Engineer: The surface to be covered is a patch of strands and adjoining loops on a proteinase inhibitor from Pectobacteriaceae.

The target is: MKQLIIATLLSALSGGCMASSLRLPSAAELSGQWVLSGAEQHCDIRLNTDVLDGTTWKLAGDTACLQKLLPEAPVGWRPTPDGLTLTQADGSAVAFFSRNRDRYEHKLVDGSVRTLKKKA

The starting minibinder, 70 residues long, is: SSFFSQFSLEQKREIFRQLIAALAERDPEQRVEVKGQSFNLRAYGENPEAVEAMGSSELTPFLEGMAKLQ

Analyst: All the structures and binding effects here are computed predictions, not laboratory measurements. The starting binder has no reliable placement on the target. It is our first parent, meaning the best design so far, on which swaps are made.

Engineer: Which binds more strongly, Phe39Tyr/Glu46Gln or the parent?

Analyst: The variant is predicted to be stronger and becomes the parent. The binder now settles in place, with Tyr39 on its second strand against target Phe96. Gln46, in its second helix, touches target Met18 and Ser21 and hydrogen-bonds to the backbone of Ser20 and Leu22. A neutral amide may suit that backbone better than a carboxylate, but either swap could explain the gain.

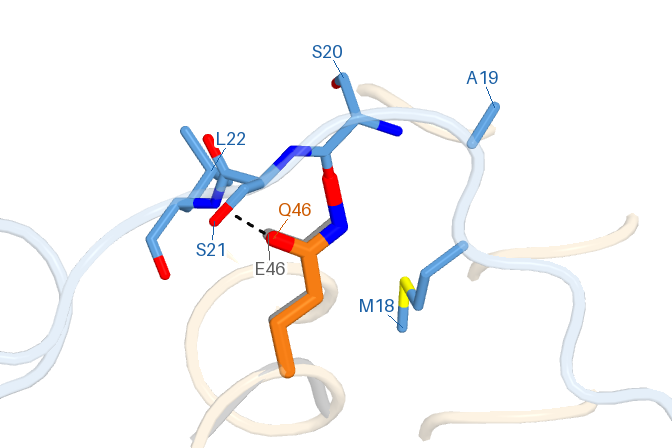
Glu46Gln, with the old binder overlaid on the new pose, shows the old side chain in gray, the new in orange and target Met18 through Leu22 in blue. Throughout, dashed lines are the polar contacts of just the one model drawn; the text follows the consensus of the predictions, so the two can differ.

Engineer: Tell me if Gln18Trp/Asn47Tyr/Glu58Gln compromises binding.

Analyst: Yes, predicted binding suffers badly, so the parent stays. In the parent, binder Gln18 touches target Leu9, the binder's loop residue Asn47 hydrogen-bonds to the target backbone at Leu22 and Leu24, and binder Glu58 forms a salt bridge with target Arg78. The variant cannot be placed reliably, and any of the swaps could be responsible.

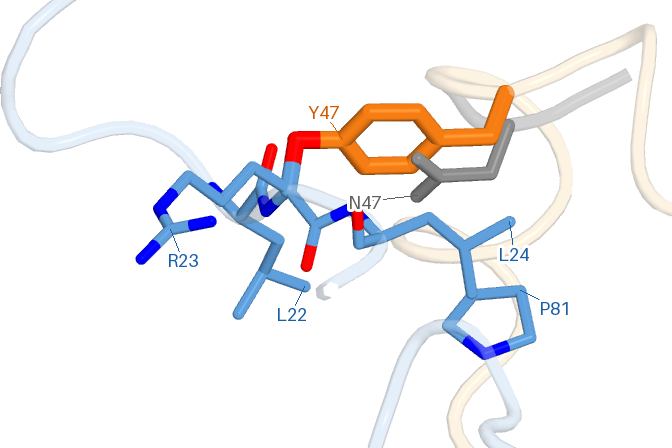
Asn47Tyr is shown beside target Leu22, Arg23, Leu24 and Pro81.

Engineer: Does Ile20Leu/Ala24Leu/Ala67Glu hold the target more tightly?

Analyst: Seemingly yes, as modelled, and all three swaps carry forward. These positions, in the binder's first and fourth helices, make no lasting target contact before or after. The binder shifts and its Ala53 gains a backbone hydrogen bond with target Thr55, suggesting an indirect benefit.

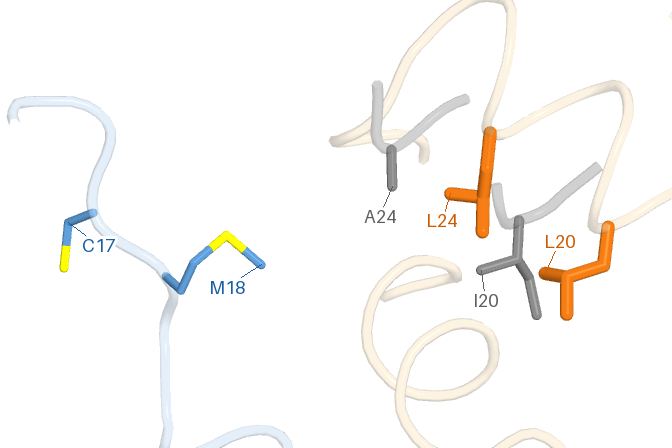
Ala24Leu and Ile20Leu are shown with target Cys17 and Met18.

Engineer: Is it true that Ala43Phe/Asn47Ile leaves binding unaffected?

Analyst: No, predicted binding drops steeply, and the parent stands. In the binder's second helix, Ala43 rests against target Leu22 and Pro81, whereas phenylalanine meets Pro81 and Asp82 in a shifted pose. Binder Ile47 keeps asparagine's neighbors but lacks the amide that bonds to the target backbone. Both bulk and lost hydrogen bonds may matter.

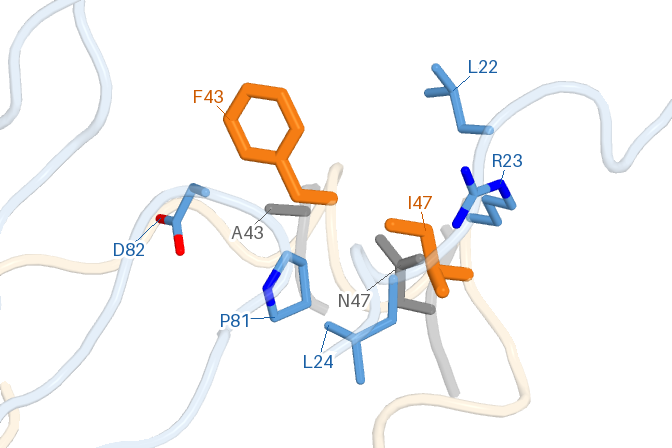
Asn47Ile and Ala43Phe are shown with target Leu22, Leu24, Pro81 and Asp82.

Engineer: Is Ala50Glu/Ala53Leu/Glu58Gln an upgrade or a downgrade?

Analyst: A large predicted downgrade, so it is dropped. The parent's third-helix alanines, Ala50 and Ala53, lie against target Pro81 and Thr55 respectively, while the variant has no dependable pose. Larger residues may crowd those spots, and glutamine lacks the charge to pair with target Arg78.

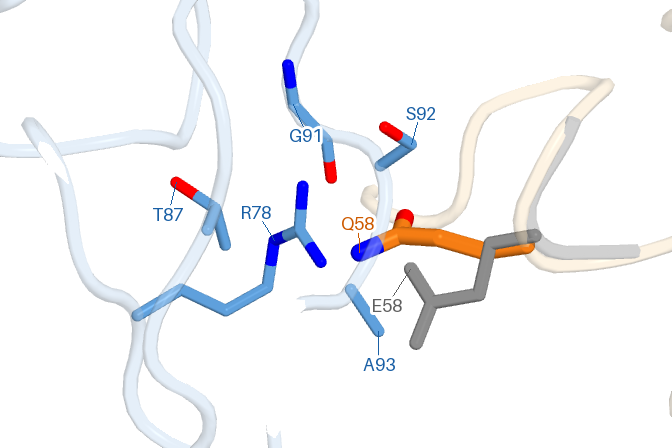
Glu58Gln is overlaid on the parent's pose near target Arg78 and Ala93.

Engineer: How does Gly65Glu alter the interaction?

Analyst: The computed interaction is enhanced, making this design the parent. Neither residue at this fourth-helix position steadily touches the target. The binder shifts, bringing its Asn40 and Ala43 against target Asp82 while giving up some contacts with Leu22, Leu24 and Thr55. Replacing flexible glycine may steady the helix.

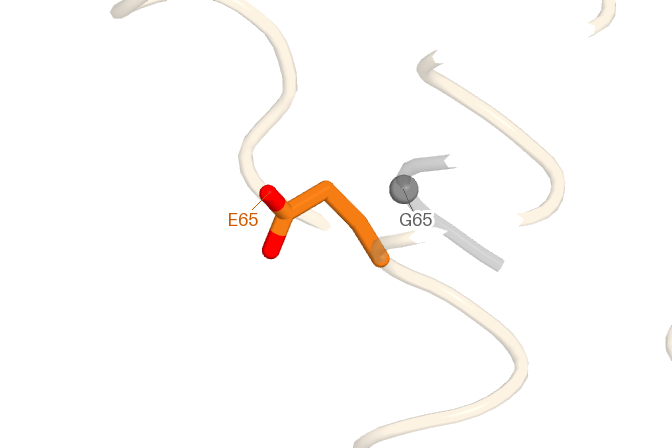
Gly65Glu is shown with no target residue close enough to draw.

Engineer: Rank Ala43Ile against the parent.

Analyst: The parent is predicted to bind far more strongly and stays. Its Ala43 nestles against target Pro81 and Asp82, but with isoleucine no convincing placement emerges. The space probably cannot take a larger, branched side chain.

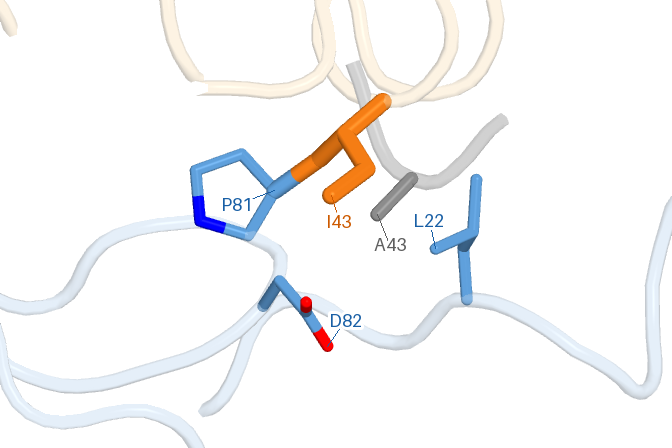
Ala43Ile is shown beside target Leu22, Pro81 and Asp82.

Engineer: Does Ser5Ala compromise binding?

Analyst: No, predicted binding is about the same, and the swap is not kept. The pose moves, but this binder loop position has no consistent target contact with or without its hydroxyl.

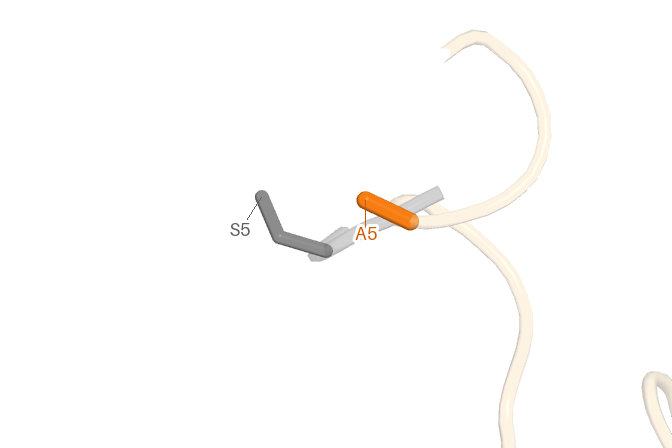
Ser5Ala is shown with no target residue in drawing range.

Engineer: Does Tyr39Phe/Ala53Glu hold on more tightly?

Analyst: Seemingly not; its modelled grip loosens greatly, so the parent remains. Binder Phe39 still meets target Phe96 and adds Ser98. Binder Glu53 stays against target Thr55 and gains backbone hydrogen bonds with it and Arg78. Other contacts rearrange as the pose shifts, but they don't readily explain the loss.

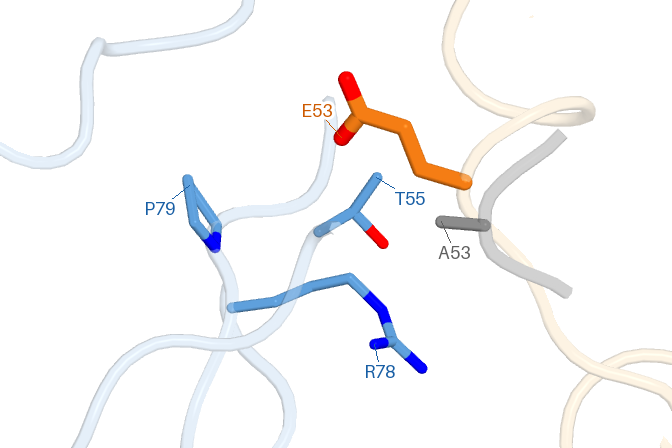
Ala53Glu is shown beside target Thr55, Arg78 and Pro79.

Engineer: Would Arg31His/Asn40Met leave binding unaffected?

Analyst: No, binding is expected to fall sharply, and neither swap is kept. On the binder's strands, Arg31 only grazes target Asp82 and Ser98, and histidine makes no lasting contact. Binder Met40 reaches target Leu22 but trades asparagine's packing and hydrogen bond with Asp82 for a backbone bond. Losing polar or positive groups near that acid may hurt.

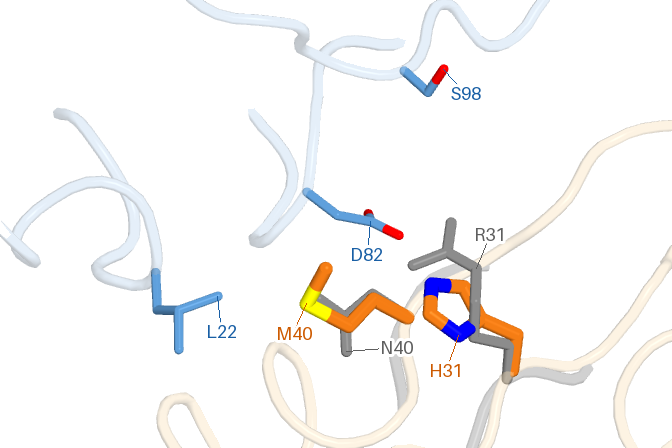
Asn40Met and Arg31His are shown with target Leu22, Asp82 and Ser98.

Engineer: Upgrade or downgrade for Ala43Leu/Ala53Thr?

Analyst: A severe downgrade in the prediction, so the parent holds. The variant finds no trustworthy pose. Both swaps enlarge binder alanines, one against target Pro81 and Asp82 and the other against Thr55, so crowding is plausible at either.

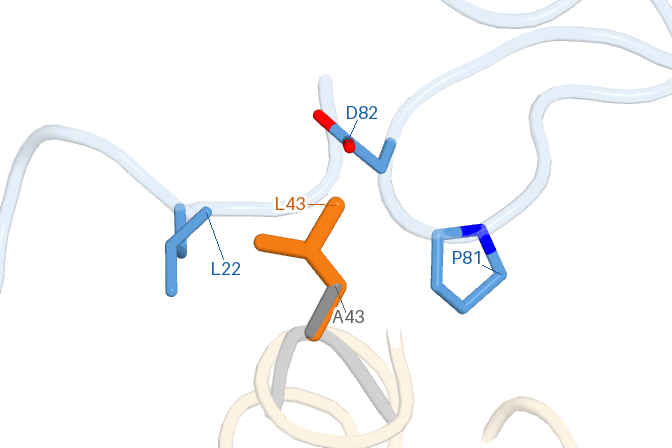
Ala43Leu is overlaid on the parent's pose near target Leu22, Pro81 and Asp82.

Engineer: State how Pro61Ala alters the interaction.

Analyst: The computed interaction is greatly diminished, so proline stays. Neither residue steadily contacts the target from this fourth-helix position, yet the binder moves and its Asn40 and Ala43 lose target Asp82. Proline's rigid ring may help set the binder's shape.

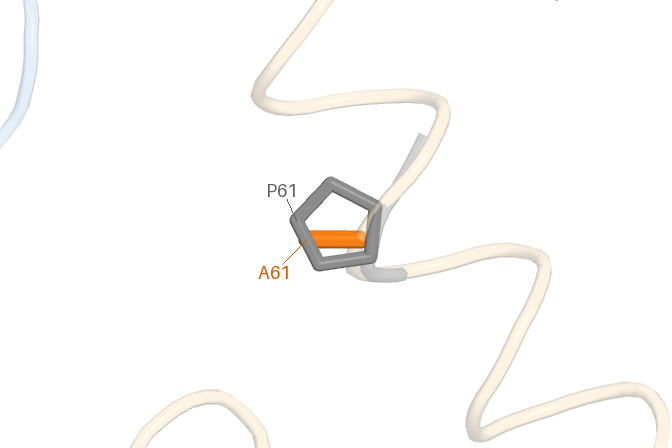
Pro61Ala is shown with the old binder overlaid on the new pose and no target residue nearby.

Engineer: Which is stronger, Ala43Gly or the parent?

Analyst: The parent is predicted to bind more strongly and is retained. Alanine sits against target Pro81 and Asp82, while glycine merely brushes Leu22 and Pro81 in a shifted pose. The methyl group probably supplies useful packing, helix stability or both.

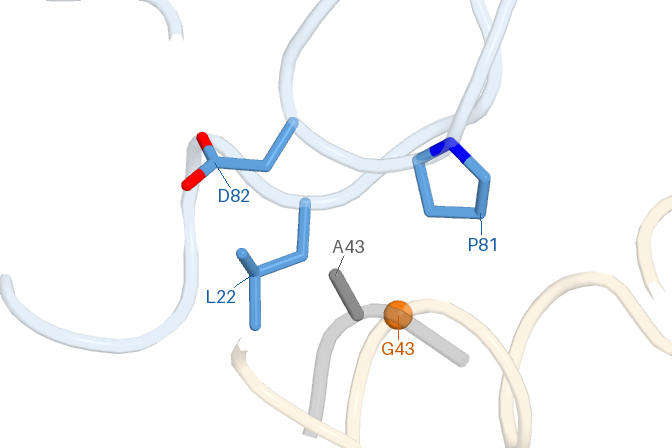
Ala43Gly is shown beside target Leu22, Pro81 and Asp82.

Engineer: Tell me if Ala43Leu/Glu49Arg compromises binding.

Analyst: Yes, heavily in the prediction, and the design is set aside. It has no reliable placement. Binder Glu49 only skims target Leu24 in the parent, so leucine crowding target Pro81 and Asp82 seems the likelier cause, though the charge reversal could contribute.

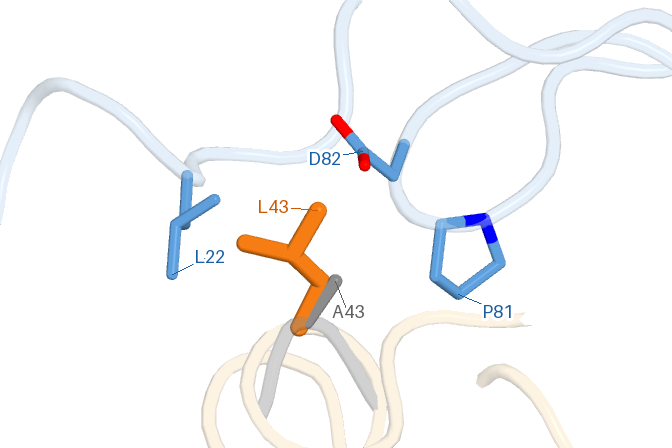
Ala43Leu is laid onto the parent's pose beside target Leu22, Pro81 and Asp82.

Engineer: Does Phe62Arg grip the target more tightly?

Analyst: As modelled, yes, and it becomes the parent. This fourth-helix position has no persistent target contact either way, so the effect looks indirect. Binder Tyr44 now touches and hydrogen-bonds to target Asp82, while binder Asn40 switches to a backbone bond with that residue and binder Ala43 loses touch with it.

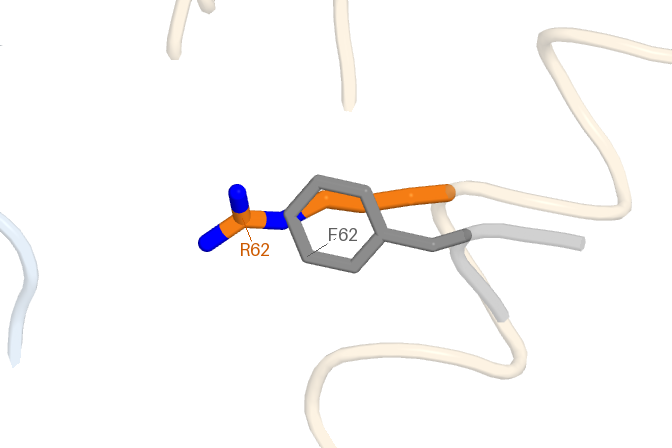
Phe62Arg is shown with no target residue near enough to draw.

Engineer: Is binding unaffected by Ala22Glu/Ala43Gly/Glu49Gln?

Analyst: No, predicted binding falls a long way, and the parent stays. Binder position 22 makes no regular target contact before or after, and binder Gln49 touches target Leu24 as glutamate does. Glycine again weakens the packing against target Pro81, but alone it costs an earlier parent less, so the other swaps may contribute.

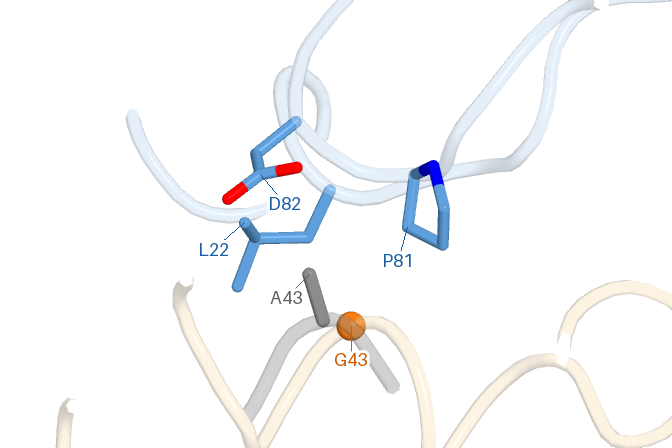
Ala43Gly is shown with target Leu22, Pro81 and Asp82.

Engineer: Which design is best overall?

Analyst: The one carrying Ile20Leu/Ala24Leu/Phe39Tyr/Glu46Gln/Phe62Arg/Gly65Glu/Ala67Glu. It has a confidently modelled interface and is predicted to bind far better than the start.

Its sequence is: SSFFSQFSLEQKREIFRQLLAALLERDPEQRVEVKGQSYNLRAYGQNPEAVEAMGSSELTPRLEEMEKLQ

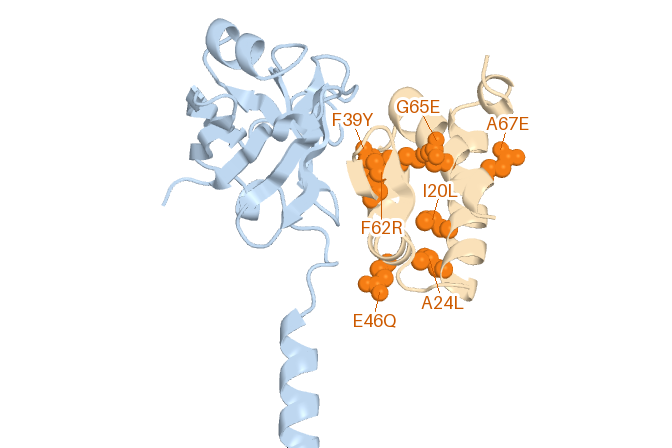
The final complex shows the target in pale blue and the binder in pale orange, with side chains that differ from the start as orange spheres.

Engineer: What does this target want from a binder?

Analyst: The predictions favor amides along the target's Leu22 to Leu24 loop, where binder Gln46 packs and Asn47 bonds to the backbone. The best design also sets aromatic Tyr39 against target Phe96, acidic Glu58 opposite target Arg78, and Asn40 and Tyr44 as hydrogen-bond partners for target Asp82. Its small Ala50 and Ala53 fit against target Pro81 and Thr55. None of these positions is swapped alone, so their individual importance is inferred.

The clearest preference is for alanine at binder position 43, against target Pro81: glycine fares worse, and every design with something larger fares far worse. Away from the contacts, the predictions favor Pro61, Arg62 and Glu65 in the binder's fourth helix. They disfavor designs that enlarge the interface alanines, put hydrophobic side chains in place of the binder's Asn40 or Asn47, or neutralize its Glu58.